# Mutations in a minibinder against a putative pre-16S rRNA nuclease

The target was a putative pre-16S rRNA nuclease from a Clostridiales bacterium, or possibly one domain of it.

Target sequence: MIYQKRIMALDMGDRRIGIAVSDPMRITAQGLESYTRKGDEEADLLHICNVIKENSVELIVCGLPKNMNGTLGPMAEKVQLFAEKLQEKSGLPLAFEDERLTTVFAEKLLIEADMRRKDRRKVVDKMAAVAILQGFIDRQAWTEYLK

Starting binder sequence: ESYLEKKYKELGYSSEDLKDVIDYFKNLDSGSSKYFELTQSDFYKDFKLLLKTDPEFREEAKKEINQ

Predicted complex (target, then binder):
Amino acid sequence: MIYQKRIMALDMGDRRIGIAVSDPMRITAQGLESYTRKGDEEADLLHICNVIKENSVELIVCGLPKNMNGTLGPMAEKVQLFAEKLQEKSGLPLAFEDERLTTVFAEKLLIEADMRRKDRRKVVDKMAAVAILQGFIDRQAWTEYLK
Amino acid sequence: ESYLEKKYKELGYSSEDLKDVIDYFKNLDSGSSKYFELTQSDFYKDFKLLLKTDPEFREEAKKEINQ
Repeated sequence: MIYQKRIMALDMGDRRIGIAVSDPMRITAQGLESYTRKGDEEADLLHICNVIKENSVELIVCGLPKNMNGTLGPMAEKVQLFAEKLQEKSGLPLAFEDERLTTVFAEKLLIEADMRRKDRRKVVDKMAAVAILQGFIDRQAWTEYLK
Repeated sequence: ESYLEKKYKELGYSSEDLKDVIDYFKNLDSGSSKYFELTQSDFYKDFKLLLKTDPEFREEAKKEINQ
């Protein structure tokens, strides 16, 4: 089959999940939404599975919020558990991507874009998801075409 | 003038545009600093499209990035 399906990236927090999807050729990442969690994990999983269907997603990438020293903290453990449930419900392969550098990039761009400080949170979530996905795509391209 | 530079000029891009993309990929494994605006540019997107569609571009890019 020559038709490629999209990759989706998730930037998961306690209150919001940033969602980005690739184009069908897996060249670029685009921010899709900043989803506000419902306080009900099953509702969150269902929402993401619906996004998967609507966008013909074939691969999931979850950002993994490691501590600066590279260790996993409580938030990273929550992300891993959620990702396991999402993988089971969706039936899709799932990979993790290190977030440590992507969050700094997203905040830098928002400052340069002269955005109001209080409006930044939802935009940062989407941009972080985009940065996660773009980094993943480019590492895949490097491995396949440049290595 | 390299094949990469020739190809970029044909598309209307500068040598600096090409250099920026080459440097980005050279630093990818070392926890590269972020350049969101670069990844949204047409010259970055065309670089990746050429990697997939032009075998000569791919081979020359591989040489340049790995030297």

All structures and binding changes described here were predicted by computation, and none was measured in the laboratory.

## Binder helices 2 and 4

The first step made the mutation F25L in helix 2, where the binder's Phe25 packed against target Asp138 and Leu146. Predicted binding went down, and the starting design remained the baseline. The variant had no reliable placement on the target. Leucine may have been too small to cover the same surface as the aromatic ring.

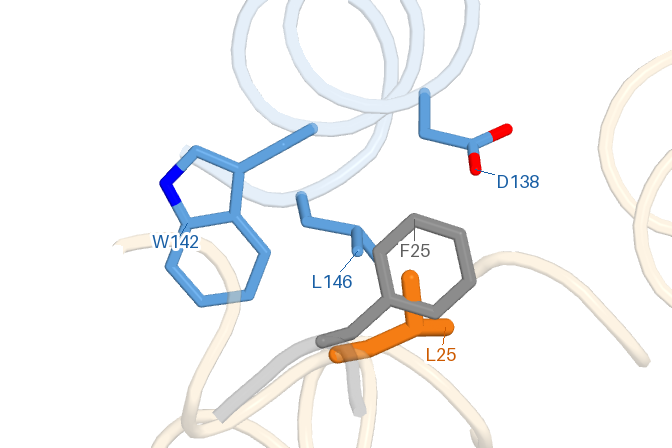
F25L near target Asp138, Trp142 and Leu146, with the old side chain in gray, the new one in orange and target residues in blue. These views use one predicted model apiece and draw its polar contacts as dashes; the description keeps to bonds found in a majority of the models.

Step 2 combined F43P and K45R in helix 4. Binder Phe43 had no persistent target contact, while Lys45 lay against target Thr28. Computed affinity improved, and the variant became the baseline. Pro43 made no lasting contact either, and Arg45 kept the packing on Thr28. Binder Phe36 lost target Val130, and binder Thr39 lost target Gln134. These contacts did not explain the gain, and neither mutation could be credited alone.

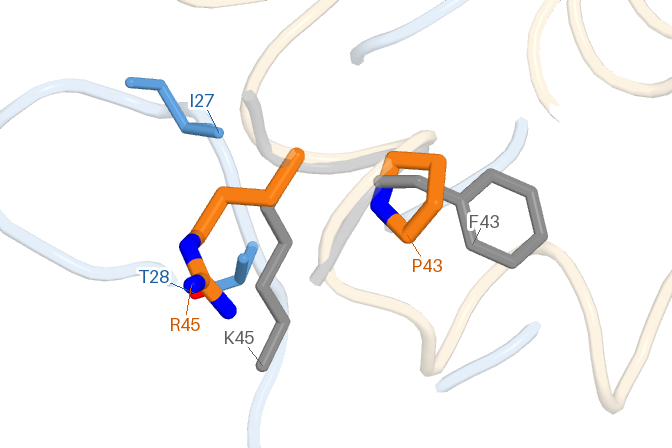
K45R and F43P, shown with target Ile27 and Thr28.

Step 3 paired F25L with D29E. Binder Phe25 still rested on target Asp138 and Leu146, and binder Asp29 formed a salt bridge with target Arg139. The resulting binder was predicted to grip the target far less firmly, and it was discarded. No dependable complex emerged. Losing the ring probably contributed, as in step 1, but the effect of the longer acid could not be separated.

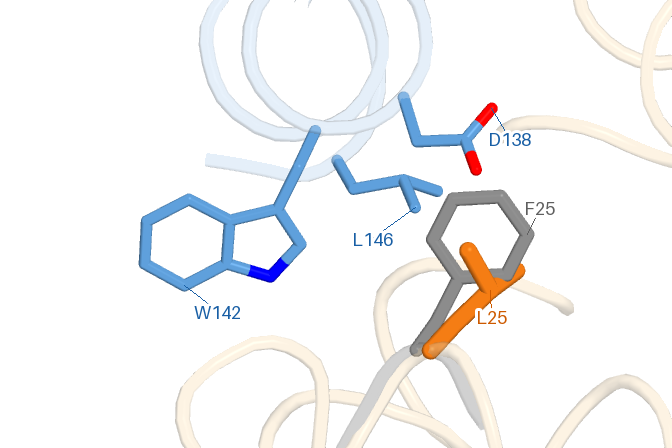
F25L, shown with target Asp138, Trp142 and Leu146.

Step 4 tested K52N. Binder Lys52 hydrogen-bonded to the backbone of target Met25 and packed against Ile27 and Tyr145. Introducing the mutation greatly decreased predicted affinity, so lysine was retained. The variant's position on the target was uncertain. Asparagine is shorter and uncharged, and may have lacked the reach of lysine.

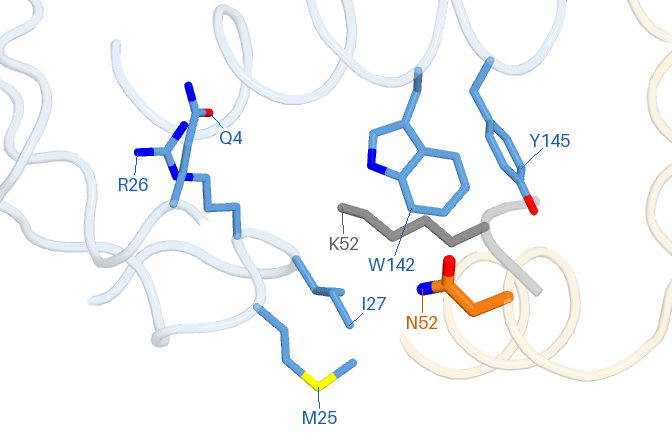
K52N, shown with target residues including Met25, Ile27 and Tyr145.

## The binder loop and the surroundings of target Asp138

Step 5 introduced G31I into the loop after helix 2, where binder Gly31 only grazed target Leu101. Modelled binding fell sharply, and the baseline stood. No credible binding arrangement was found. A branched side chain may have crowded the target, or the loop may have needed backbone angles that glycine adopts more easily.

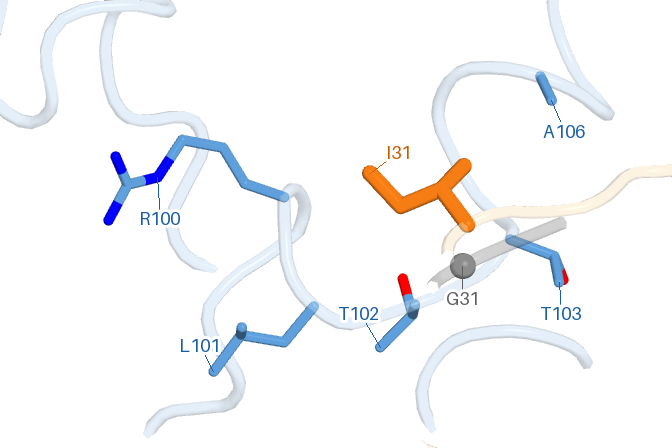
G31I, shown with the target stretch from Arg100 to Thr103 and with Ala106.

In step 6, Y24L replaced a binder tyrosine that both hydrogen-bonded to and packed against target Asp138. Computed affinity showed a large decline from the baseline, and Tyr24 stayed. The variant could not be placed with confidence. Leucine has neither a hydroxyl nor a ring, so it likely made a poor partner for the carboxylate.

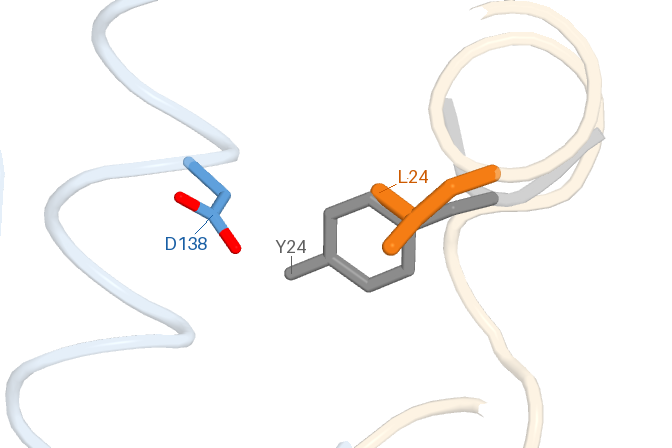
Y24L beside target Asp138.

Step 7 tested K48M in helix 4. Binder Lys48 formed a salt bridge with target Asp138, packed on Ile27 and hydrogen-bonded to the Ile27 backbone. The new binder was expected to hold the target much more firmly, and it became the baseline. Met48 gave up both polar interactions but packed against Ile27 and Ala141, while binder Thr39 regained target Gln134. The site was probably hydrophobic enough that burying a charge cost more than the salt bridge returned.

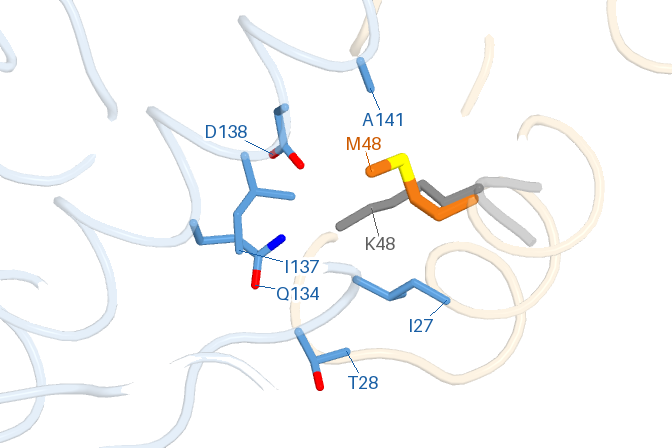
K48M, shown with target residues including Ile27, Ile137, Asp138 and Ala141.

## Helix 3 and its neighbours

Step 8 combined S32R in the loop with Q40K in helix 3. Binder Ser32 brushed target Thr103, and binder Gln40 made only marginal contact with target Ala29, Val130 and Gln134. The pair left predicted affinity essentially unchanged and was not carried forward. Neither new side chain engaged the target consistently, suggesting that the added positive charges found no partners.

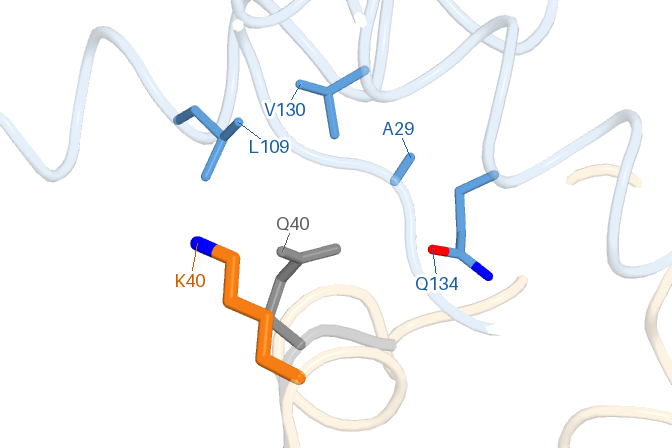
Q40K, shown with target Ala29, Leu109, Val130 and Gln134.

Step 9 changed two binder phenylalanines through F25V and F36L. Phe25 packed on target Asp138 and Leu146, and Phe36 on target Glu107, Met127 and Ala131. Predicted binding dropped steeply, and both rings were kept. Val25 touched only target Trp142, while Leu36 met Lys108 and Met127. Elsewhere, binder Leu28 lost its packing on Asp138, Tyr44 its hydrogen bond to Gln134, and Met48 its contact with Ala141. The smaller side chains appeared to loosen the wider interface, although their separate shares were unknown.

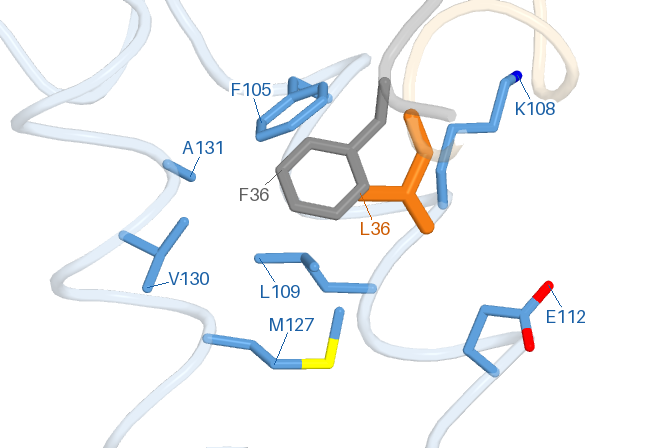
F36L, shown with target residues including Lys108, Met127, Val130 and Ala131.

Step 10 brought together E37D and Y44H. Binder Glu37 had no stable target contact, whereas binder Tyr44 hydrogen-bonded to target Gln134 and Asp138 and packed on the latter. Computed affinity rose above the baseline, and both mutations were adopted. Asp37 also stayed clear of the target. His44 kept only the hydrogen bond to Asp138, and binder Met48 gained packing on target Ile137. The smaller ring may have let methionine settle more closely, but neither mutation was tested alone.

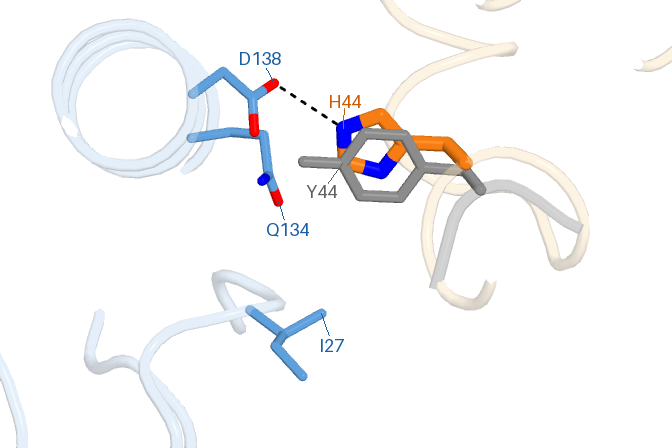
Y44H, shown with target Ile27, Gln134 and Asp138.

## From target Met25 to the C-terminal helix

Step 11 made T53F at a helix 4 position with no regular target contact. The variant was predicted to grip about as firmly as the baseline and was not adopted. Phe53 reached target Met25, but binder Leu49 lost that residue, and binder Lys52 lost its packing on target Ile27 and Tyr145. The new contact seemed to substitute for existing ones.

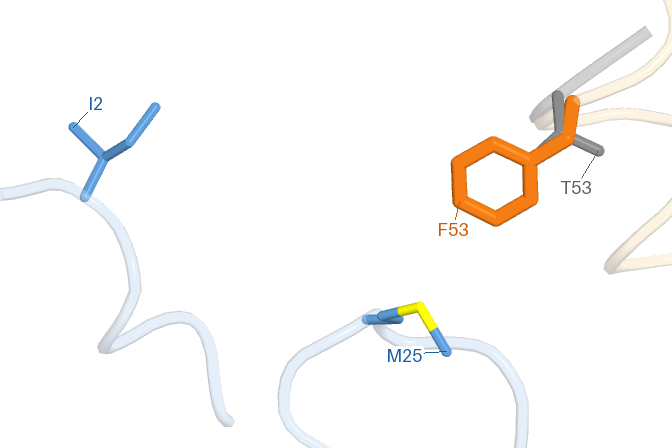
T53F, shown with target Ile2 and Met25.

Step 12 paired F25W with D29E. Binder Phe25 lay against target Asp138 and Leu146, while binder Asp29 now only skimmed target Leu101. These mutations made no appreciable difference to modelled affinity, and the baseline was retained. Trp25 preserved both contacts and added target Trp142, whereas Glu29 had no steady partner. Binder Gln40 gained a hydrogen bond to target Gln134 and binder Leu51 reached target Tyr145, but binder Met48 lost Ile137. Together with the leucine and valine variants, this suggested that position 25 needed a large aromatic side chain.

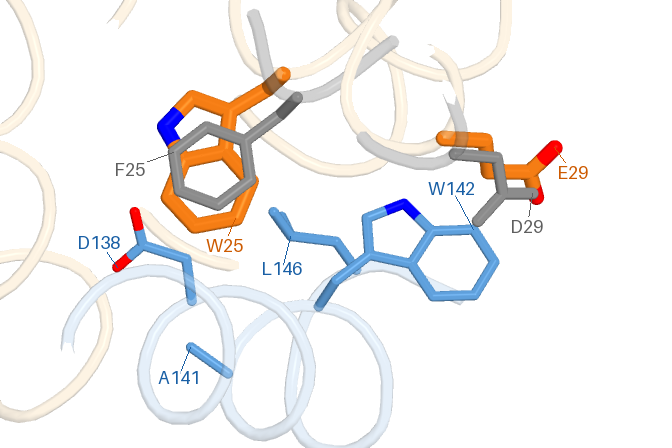
F25W and D29E, shown with target Asp138, Ala141, Trp142 and Leu146.

Step 13 tested I65L in helix 5, where binder Ile65 packed on target Leu146. Predicted binding stayed about level, and isoleucine remained. Leu65 kept that contact and also touched target Trp142. Either aliphatic shape apparently served here.

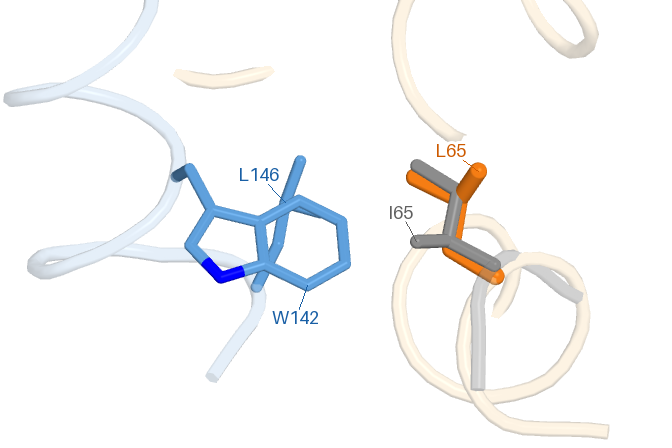
I65L beside target Trp142 and Leu146.

Step 14 combined D29L and K52F. Binder Asp29 lightly touched target Leu101, and binder Lys52 packed on target Ile27 and Tyr145. Computed affinity fell far below the baseline, and the pair was dropped. No trustworthy complex was obtained, so the cause remained uncertain. Along with K52N, the result was compatible with a need for a long, flexible or positive side chain at position 52, but D29L could also have been responsible.

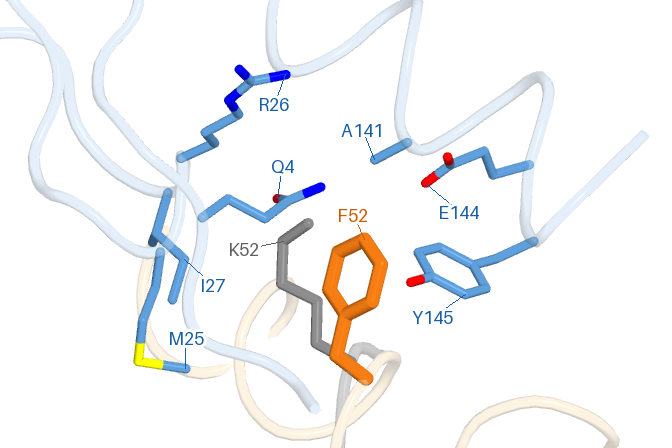
K52F laid onto the earlier design's pose, with target residues including Met25, Ile27 and Tyr145.

Step 15 tested D37S, replacing a binder aspartate that had no sustained contact with the target. The variant was expected to hold the target about as firmly, and the baseline did not change. Ser37 was similarly unengaged, suggesting that the negative charge here mattered little.

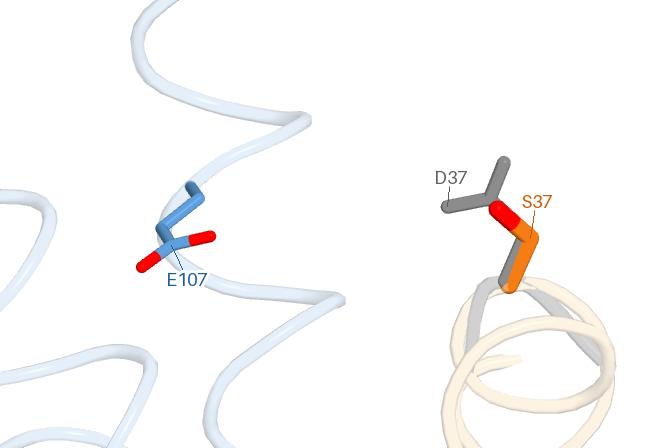
D37S, shown with target Glu107.

Step 16 made L51E in helix 4, where binder Leu51 packed against target Leu146. The mutation caused a large decrease in predicted affinity and was rejected. The variant had no well-defined pose. A carboxylate was probably costly to bury against this hydrophobic surface.

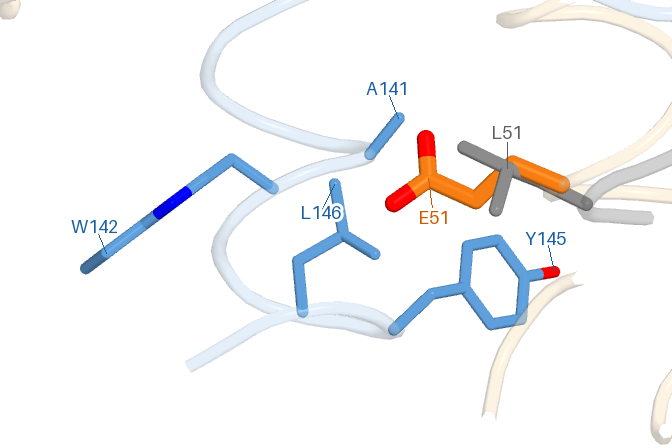
L51E laid onto the earlier design's pose, with target Ala141, Trp142, Tyr145 and Leu146.

## The resulting interface

The best design came from step 10 and carried E37D, F43P, Y44H, K45R and K48M. It was predicted to bind far better than the starting design, with a confidently modelled interface.

Final binder sequence: ESYLEKKYKELGYSSEDLKDVIDYFKNLDSGSSKYFDLTQSDPHRDFMLLLKTDPEFREEAKKEINQ

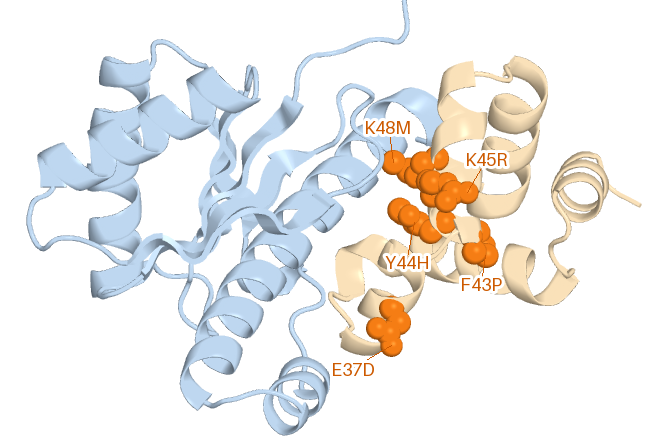
The whole final complex, with the target in pale blue, the binder in pale orange and side chains that differ from the start as orange spheres.

The predictions favored nonpolar packing along the target's C-terminal helix and nearby Ile27, with neutral hydrogen-bonding partners for Asp138. Binder Tyr24 and His44 supplied those bonds. At binder position 48, methionine against target Ile27, Ile137 and Ala141 was strongly preferred to a salt-bridging lysine.

Around target Leu146, the predictions favored an aromatic residue at binder position 25 and leucine at 51, and accepted either isoleucine or leucine at 65. They also supported keeping binder Gly31 in the loop and Lys52 beside target Ile27 and Tyr145. Binder Phe36 covered target Phe105, Met127, Val130 and Ala131, though its contribution was never isolated.

The changes to avoid, by these predictions, were aliphatic replacements at binder positions 24 and 25, bulk at 31, an acid at 51 and asparagine at 52. Mutations at peripheral positions 32, 40 and 53, like serine at 37, brought no clear predicted benefit.